Side-chain edits in a nanobody against a Gordonia lipocalin

An arginine on a beta strand is the landmark of this site on a lipocalin family protein from Gordonia. The site also takes in a short helix bearing an aspartate and another arginine, plus several loops. The binder is a nanobody, numbered sequentially along its chain, as is the target. Nothing here is measured: every structure and outcome is a computed prediction.

Target: MTRRAHRTWAAAMCALALATGAGAGAAVAAPSGGGPAPVPRVELDRYLGTWHQLAAVPAPFNLVCARDTTARYSATDDGEVSVRNSCTTWAGTPNTITGRATVLDRETGAQLRVRFPGVPNWDQSEKVPNYIVVGLDPDYAWAVVTDPSRRSGFVLARTPALERADWTAVRAAIAAAGQSDCTYFTSPATGGLSGIAPLCTTPR

Starting nanobody: QVQLVESGGGLVQVGGSLRLSCVVSGSIFRIAEVGWYRQAPGKRREMVADIFVDGDKNYAGSVKGRFTISRDNAKKTSYLQMNNVKPEDTGVYYCRLIYYKEYWGQGTQVTVSS

Modelled complex:
């Protein structure tokens, strides 16, 4: 019972992170209709640590998380990344899942495959990225991530809130990736935004 | 401004112990994540240990069971206790702080001699 509910939560969080794990810093996507271009470079050691989700493209199964959605990335012994996704559910209880990510593109470091044990997308090819960094602050204060199909996405930041100038850069990265900030919804966080609204309706 | 100053490095014999300290100037220490990283000559910088705001810790497999990370919020200081050191532990050790953005210290040299 709990494993199936946790799989659904994991799929919601993972697929939000993983289906949105399809996401560049200043790098421009190949405009010829291919998948979104990754940022030119992600230095993995600088990408580790905790990220707060500030906005995301909703998916049906990620409605489990009400607020305080975070991703925690840590190095593993085998050169992979440990992924710990957490949130507070609508029932007010903590929800946490741990998985792994592999960097698929050594040239950029910006294309990863994230996987969680027992989650349905676990069976997909390990060579197809589901986490593409398409926007990254030069000081690693925020990141924008999407998937090859652009049907998912999320905005990560080191703190639960961003300044206006950072949001402007985030929205530019979303647009450069071929997405609309009207498909992103704000993610409530303690110390951040309190409501859920289309990102395009928030003040600029 | 936020400044990070590492200390406690030096020469240590194989199997010995050393304690590194990272003192942070500035008010963000209590709410920041702290990491210790190291770089040997000619190698990439690697994570050694992290301690998160909630107190959770993570270690590289090569140091697990030998090194211990801690933080003292009152002293704005993180410690890395290095026990049973090995030659491969030789390198420059950096303190990293993450809040709004990352901050790095200048590093302290640790040299393990046989």
């Amino acid at each position: 019972m709990t494993r199936r509910a946790h799989r659904t939560w994991a799929a919601a969080m993972c697929a939000l992170a993983l289906a949105t794990g399809a996401g560049a810093g200043a790098a421009v996507a190949a405009p010829s209709g291919g998948g979104p271009a990754p940022v030119p470079r992600v230095e993995l050691d600088r990408y580790l640590g905790t990220w707060h989700q500030l906005a995301a493209v909703p998916a049906p199964f990620n409605l489990v998380c009400a607020r305080d959605t975070t991703a925690r990335y840590s190095a593993t012994d085998d050169g992979e990344v440990s992924v710990r996704n957490s949130c507070t559910t609508w029932a007010g209880t903590p929800n946490t899942i741990t998985g792994r990510a592999t960097v698929l593109d050594r040239e950029t470091g910006a294309q990863l495959r994230v996987r969680f044990p027992g989650v349905p997308n676990w069976d997909q090819s390990e060579k197809v990225p589901n986490y593409i960094v398409v926007g990254l602050d030069p000081d690693y204060a925020w990141a924008v991530v999407t998937d090859p199909s652009r049907r998912s996405g999320f905005v990560l930041a080191r703190t639960p809130a961003l300044e206006r100038a950072d949001w402007t850069a985030v929205r530019a990265a979303i647009a450069a990736a071929g997405q609309s900030d009207c498909t992103y919804f704000t993610s409530p966080a303690t110390g951040g935004l309190s409501g859920i609204a289309p990102l395009c309706t928030t003040p600029r | 401004q936020v400044q990070l100053v590492e200390s406690g490095g030096g020469l240590v014999q194989v199997g010995g112990s050393l304690r590194l300290s990272c003192v942070v100037s500035g008010s963000i220490f209590r709410i920041a994540e702290v990491g210790w990283y190291r770089q040997a000559p000619g190698k990439r910088r690697e994570m050694v240990a992290d301690i998160f705001v909630d107190g959770d810790k993570n270690y590289a497999g090569s140091v697990k069971g030998r090194f211990t990370i801690s933080r003292d919020n009152a002293k704005k200081t993180s410690y890395l206790q290095m026990n049973n050191v090995k030659p491969e532990d030789t390198g420059v050790y950096y303190c990293r702080l993450i809040y709004y953005k990352e901050y790095w210290g200048q590093g302290t040299q640790v040299t393990v001699s046989s």

Each variant is built on the baseline, meaning the best design so far, and compared with it. Edits always refer to the nanobody.

N58Q changes a CDR2 asparagine that only grazes the target's Ser74 and Ala75. When it is modeled, the complex is stabilized, so the edit enters the baseline. Gln58 rests against Ser74, probably because its extra methylene lets it reach the strand. The nanobody's Met47 also gains contact with Ser74, and its Tyr37 with the target's Leu48.

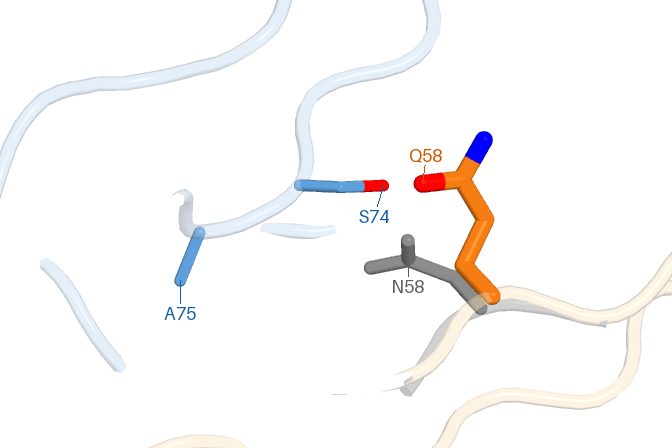
N58Q beside target Ser74 and Ala75, with the old side chain in gray, the new one in orange and target residues in blue. The close-ups each come from a single predicted structure, whose polar contacts are dashed; the text goes by what most predictions agree on, which may be fewer bonds.

Y100K replaces a CDR3 tyrosine that, in this baseline, just brushes the target's Ala141, Arg158 and Thr159. The variant is predicted to bind better, and the edit is kept. Lys100 lies against Thr159, although the nanobody's Tyr37 loses its contact with Leu48. A slender, flexible chain seems to settle on this loop more easily than a rigid ring.

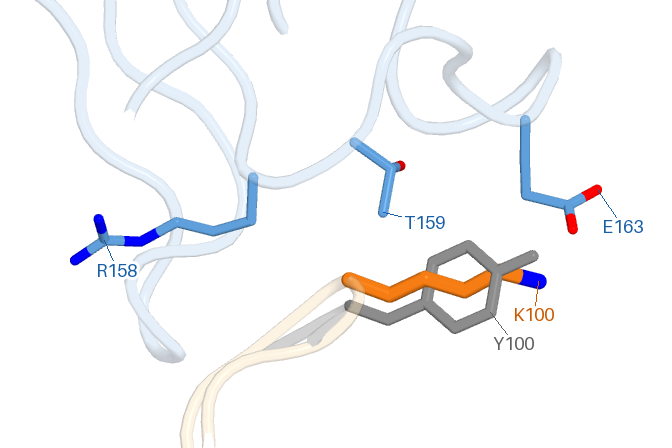
Y100K with target Arg158, Thr159 and Glu163.

K100F swaps that lysine, lying on the target's Thr159, for phenylalanine. The predicted effect is strongly detrimental, and lysine stays. Phe100 only skims the target's Ala141, Arg158, Thr159 and Asp166, and the nanobody's Met47 comes off Ser74. Neither aromatic residue sits snugly here, which suggests that this polar patch suits a flexible, charged side chain.

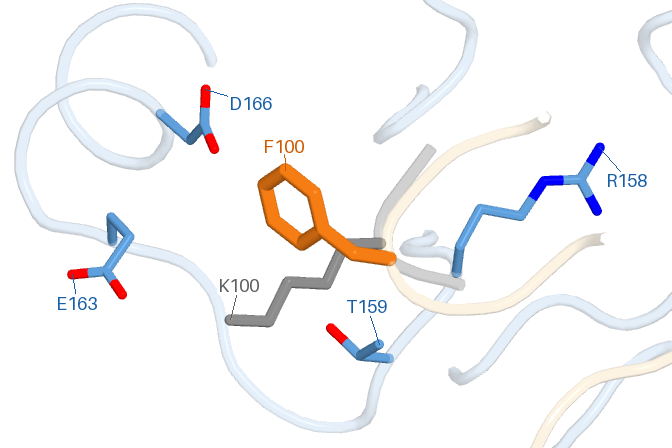
K100F with target Arg158, Thr159, Glu163 and Asp166.

E102M alters a CDR3 glutamate that leans on the target's Arg46 and forms a salt bridge with it. The modeled complex is destabilized, so the edit is dropped. Met102 still touches Arg46 but cannot pair with its charge. The nanobody's Arg96 also loses its contacts with Arg46 and its hydrogen bond to the Leu48 backbone. Tyr37 regains contact with Leu48, but that apparently does not cover the polar losses.

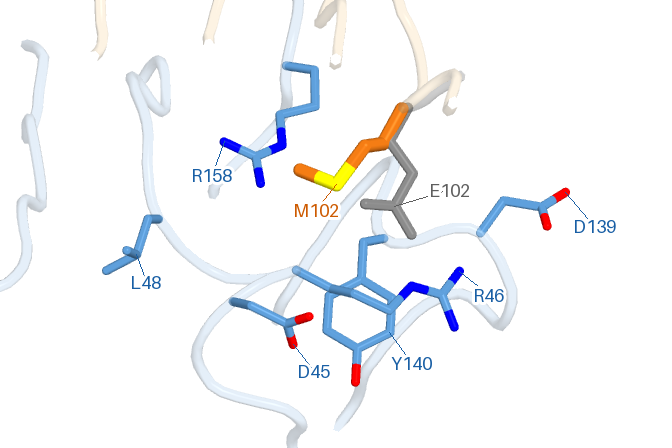
E102M with target residues including Arg46, Leu48 and Asp139.

F52Y and E102V come together, changing the CDR2 phenylalanine that rests on the target's Arg72 and the glutamate paired with its Arg46. This variant probably binds better, by prediction, and becomes the baseline. Tyr52 stays on Arg72, while Val102 gives up Arg46 and forms a backbone-to-backbone hydrogen bond with the target's Asp139. The nanobody's Arg96 also leaves Arg46, but its Arg45 and Trp104 now press against the target's Asp45, and its Tyr37 against Leu48.

The salt bridge at position 102 is therefore dispensable in this setting. Valine favors an extended backbone, which may help the new hydrogen bond form, but neither edit is tested alone and the credit cannot be divided.

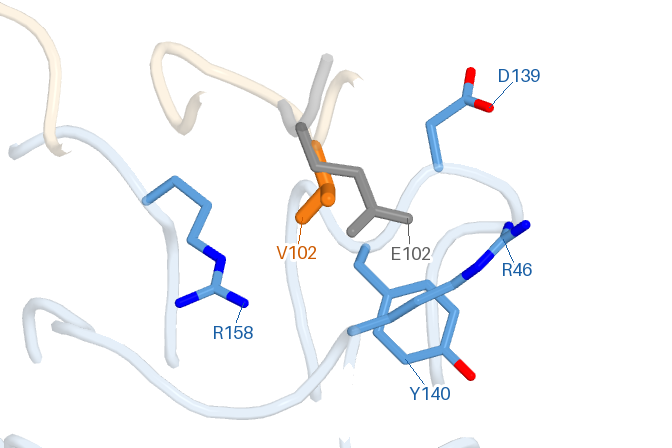
E102V with target Arg46, Asp139, Tyr140 and Arg158.

F29S and I31L change CDR1 residues that have no lasting contact with the target. Their combined effect is predicted to be neutral, and the baseline stands. Neither new side chain engages the target, which likely explains the result. Small shifts elsewhere, with the nanobody's Lys101 reaching Ala141 and its Met47 leaving Ser74, make no net difference.

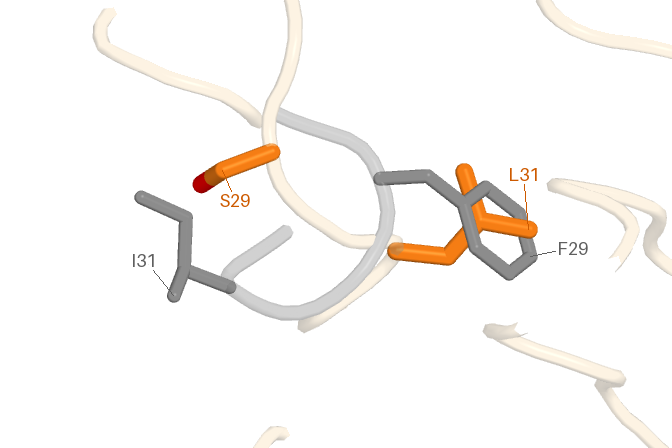
F29S and I31L, with the old binder laid onto the new pose and no target residue near enough to draw.

R96F replaces a CDR3 arginine that hydrogen bonds to the backbone of the target's Asp45 and Leu48, despite lying near the like-charged Arg158. In the model the complex is destabilized, and arginine is retained. Phe96 sits against Leu48 and Gly49, and the pose shifts: the nanobody's Tyr37 and Arg45 lose their close fit against the target's Asp45, and Tyr37 moves to Ala75. A phenyl ring cannot donate hydrogen bonds to backbone carbonyls, so the edit probably removes an anchor for the pose.

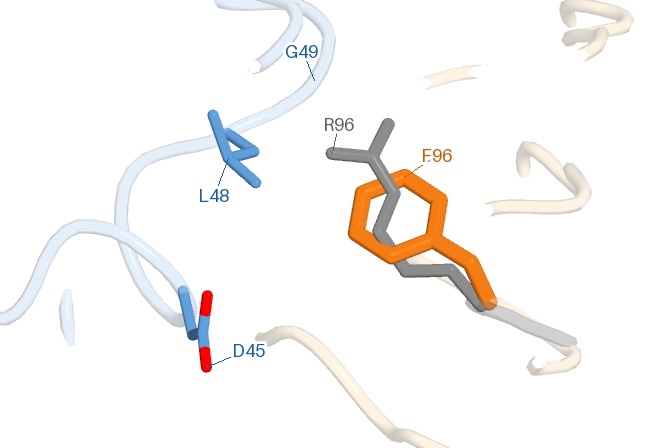
R96F with target Asp45, Leu48 and Gly49, the old binder laid onto the new pose.

I31L by itself changes a CDR1 isoleucine that stays clear of the target. Predicted binding is about equal, and the edit is not carried forward. Leucine makes no steady contact either, so the different branching presumably goes unnoticed.

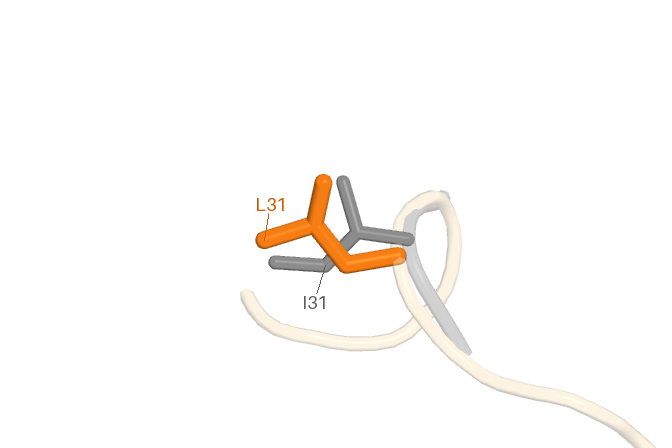
I31L, with no target residue near enough to draw.

G55D puts a charge in place of a CDR2 glycine with no regular target contact. The computed effect is neutral, leaving the baseline unchanged. Asp55 finds no partner, although the nanobody's neighboring Asp54 and Asp56 pair with the target's Arg72. Extra negative charge seems of little use unless it is placed to meet the arginine.

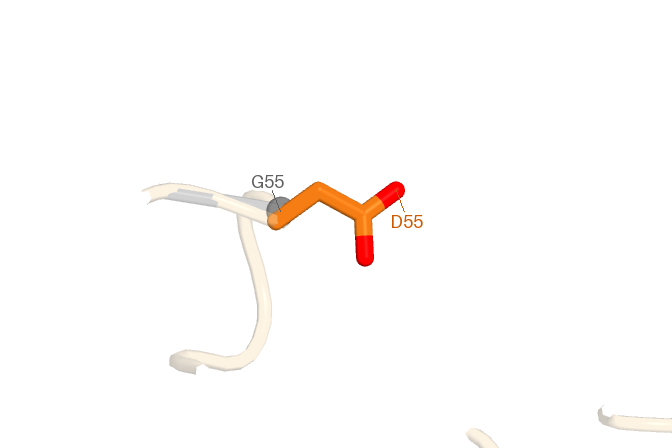
G55D, with no target residue close enough to show.

I28V shortens another CDR1 isoleucine that does not engage the target. When it is modeled, the complex is essentially unaffected, and isoleucine stays. Val28 is also out of contact, so the missing carbon likely costs the interface nothing.

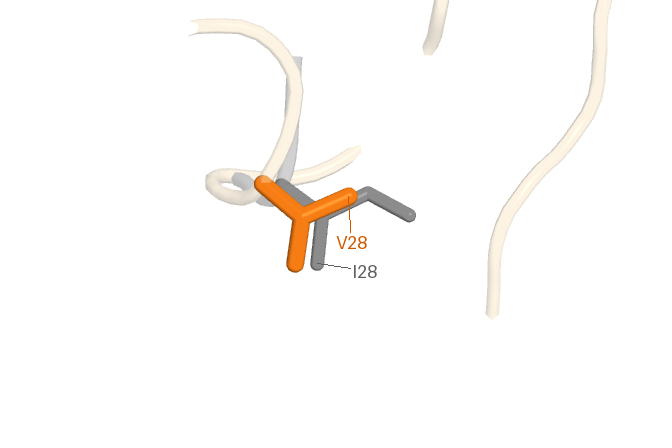
I28V, with no target residue in drawing range.

E33T changes a CDR1 glutamate that lies against the target's Gly49 and Thr50 and hydrogen bonds to both the backbone and side chain of Thr50. The variant is expected to bind far worse and is set aside. Thr33 keeps none of these contacts. Threonine can form hydrogen bonds, but it is probably too short to span the gap.

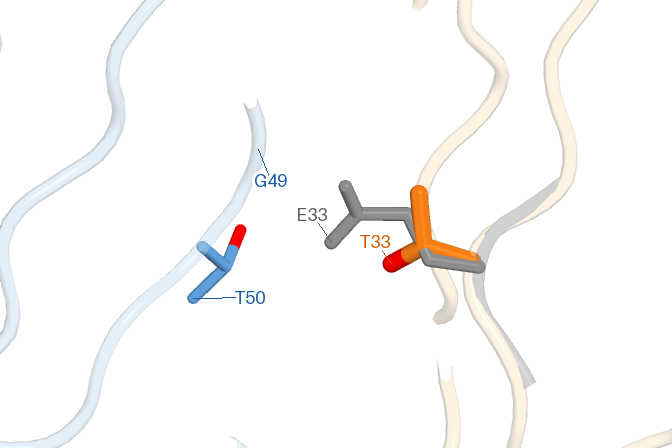
E33T with target Gly49 and Thr50.

I98Y enlarges a CDR3 isoleucine that rests on the target's Arg158. The predicted effect is strongly detrimental, so the baseline holds. The variant has no reliable pose, and its contacts cannot be read. Crowding by the larger ring is plausible, but remains a guess.

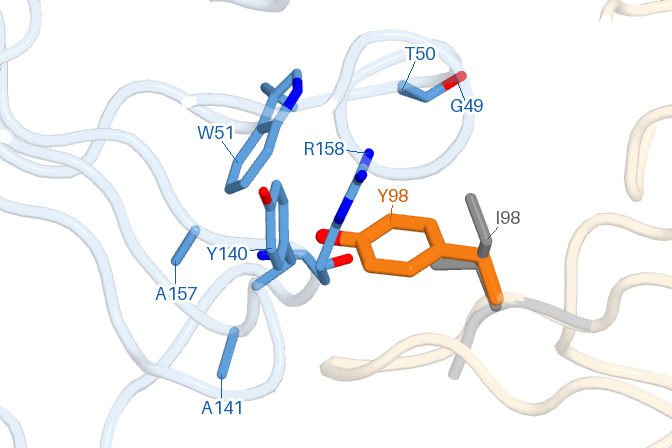
I98Y laid onto the earlier design's pose, with target residues including Trp51, Tyr140 and Arg158.

R30S removes a CDR1 arginine that has no consistent target partner. The modeled complex is about as stable as before, and the edit is not adopted. Ser30 has no partner either, suggesting that this charge contributes little to the interface.

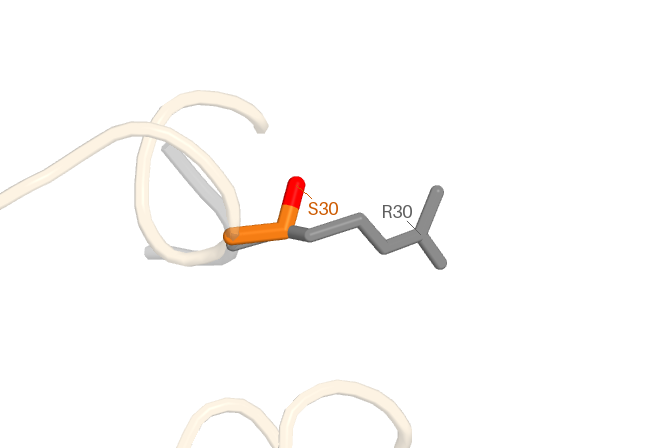
R30S, with no target residue near enough to draw.

E33H puts histidine in place of the glutamate that touches the target's Gly49 and hydrogen bonds to Thr50. This variant is predicted to bind far worse, and glutamate remains. His33 reaches Gly49 but loses Thr50, and the nanobody's Lys101 loses a salt bridge to the target's Asp139. Together with the threonine result, this suggests that Thr50 calls for both the reach and the hydrogen bond acceptors of glutamate.

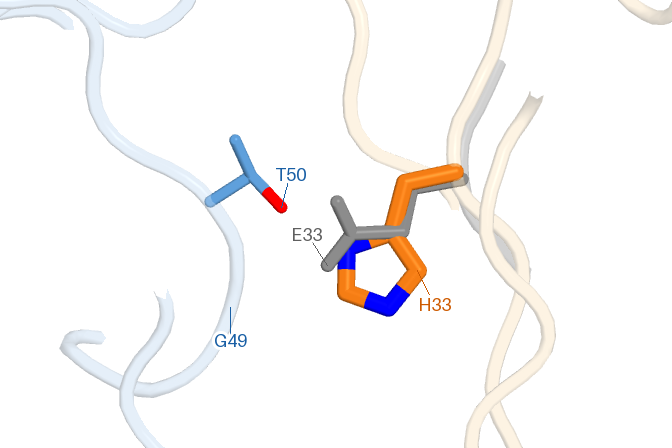
E33H with target Gly49 and Thr50.

Y52N exchanges the CDR2 ring lying on the target's Arg72 for a small amide. The computed effect is strongly detrimental, and tyrosine stays. Asn52 still touches Arg72, but its surroundings rearrange. The nanobody's Asp50, Asp56 and Gln58 make new contacts with the arginine, while Asp54 loses its salt bridge. An aromatic face, whether phenylalanine or tyrosine, probably holds Arg72 in position, perhaps through a cation-pi interaction.

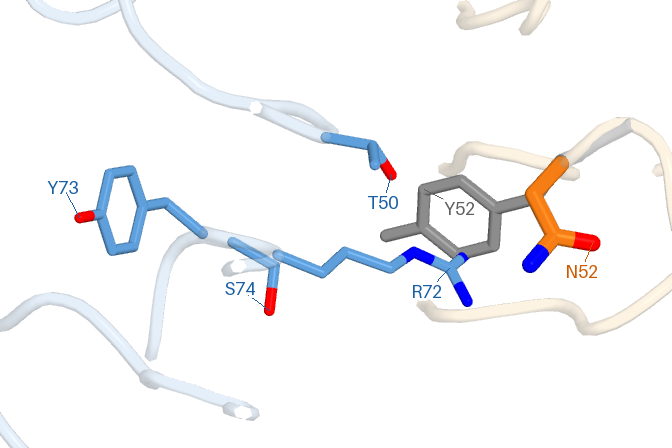
Y52N with target Thr50, Arg72, Tyr73 and Ser74.

D54W replaces a CDR2 aspartate that forms a salt bridge with the target's Arg72. When it is modeled, the complex is greatly destabilized, so the edit is dropped. Trp54 makes no lasting contact. Tryptophan can stack on arginine in principle, but here it apparently gives up the charge pair for nothing.

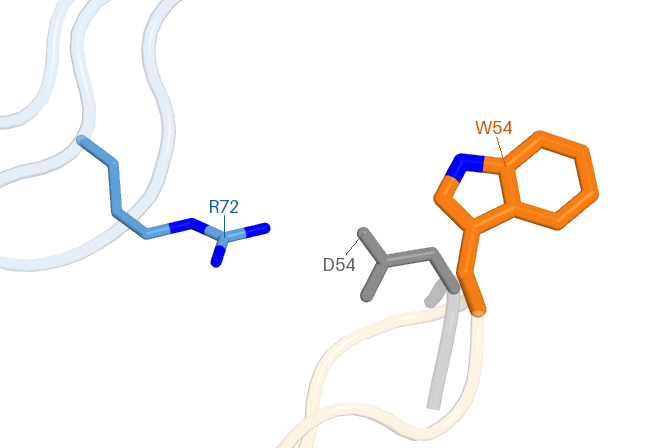
D54W with target Arg72.

R96Y puts tyrosine in place of the CDR3 arginine bonded to the backbone of the target's Asp45 and Leu48. The variant is expected to bind far worse and is not kept. No dependable pose emerges, so any explanation is tentative. As with phenylalanine, a ring seems a poor substitute for arginine's flexible hydrogen bond donors, even with a hydroxyl added.

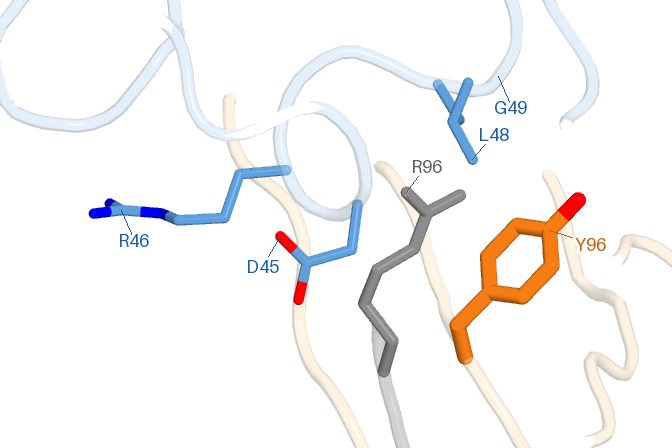
R96Y with target Asp45, Arg46, Leu48 and Gly49.

The best design overall carries F52Y, N58Q, Y100K and E102V. It is predicted to bind far better than the starting nanobody, with a confidently modeled interface.

Final nanobody: QVQLVESGGGLVQVGGSLRLSCVVSGSIFRIAEVGWYRQAPGKRREMVADIYVDGDKQYAGSVKGRFTISRDNAKKTSYLQMNNVKPEDTGVYYCRLIYKKVYWGQGTQVTVSS

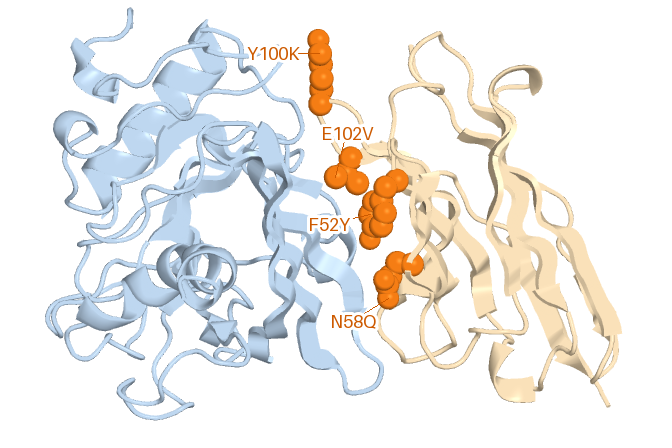
The whole final complex, with the target in pale blue, the binder in pale orange and the side chains that differ from the start as orange spheres.

For this target, the predictions favor polar anchors with the right reach. On the nanobody, that means Glu33 for the target's Thr50, Arg96 for its Asp45 and Leu48 backbone, and Asp54 beside an aromatic residue at 52 for its Arg72. Around these, they favor Gln58 against Ser74, a compact Ile98 against Arg158 and a flexible Lys100 against Thr159. Val102, pairing its backbone with Asp139, is supported only in combination with Tyr52.

The same predictions argue against rings at nanobody positions 96, 98 and 100, threonine or histidine at 33, asparagine at 52, tryptophan at 54 and methionine at 102. The edits tried at 28 to 31 and at 55, which stay out of contact with the target, make little predicted difference.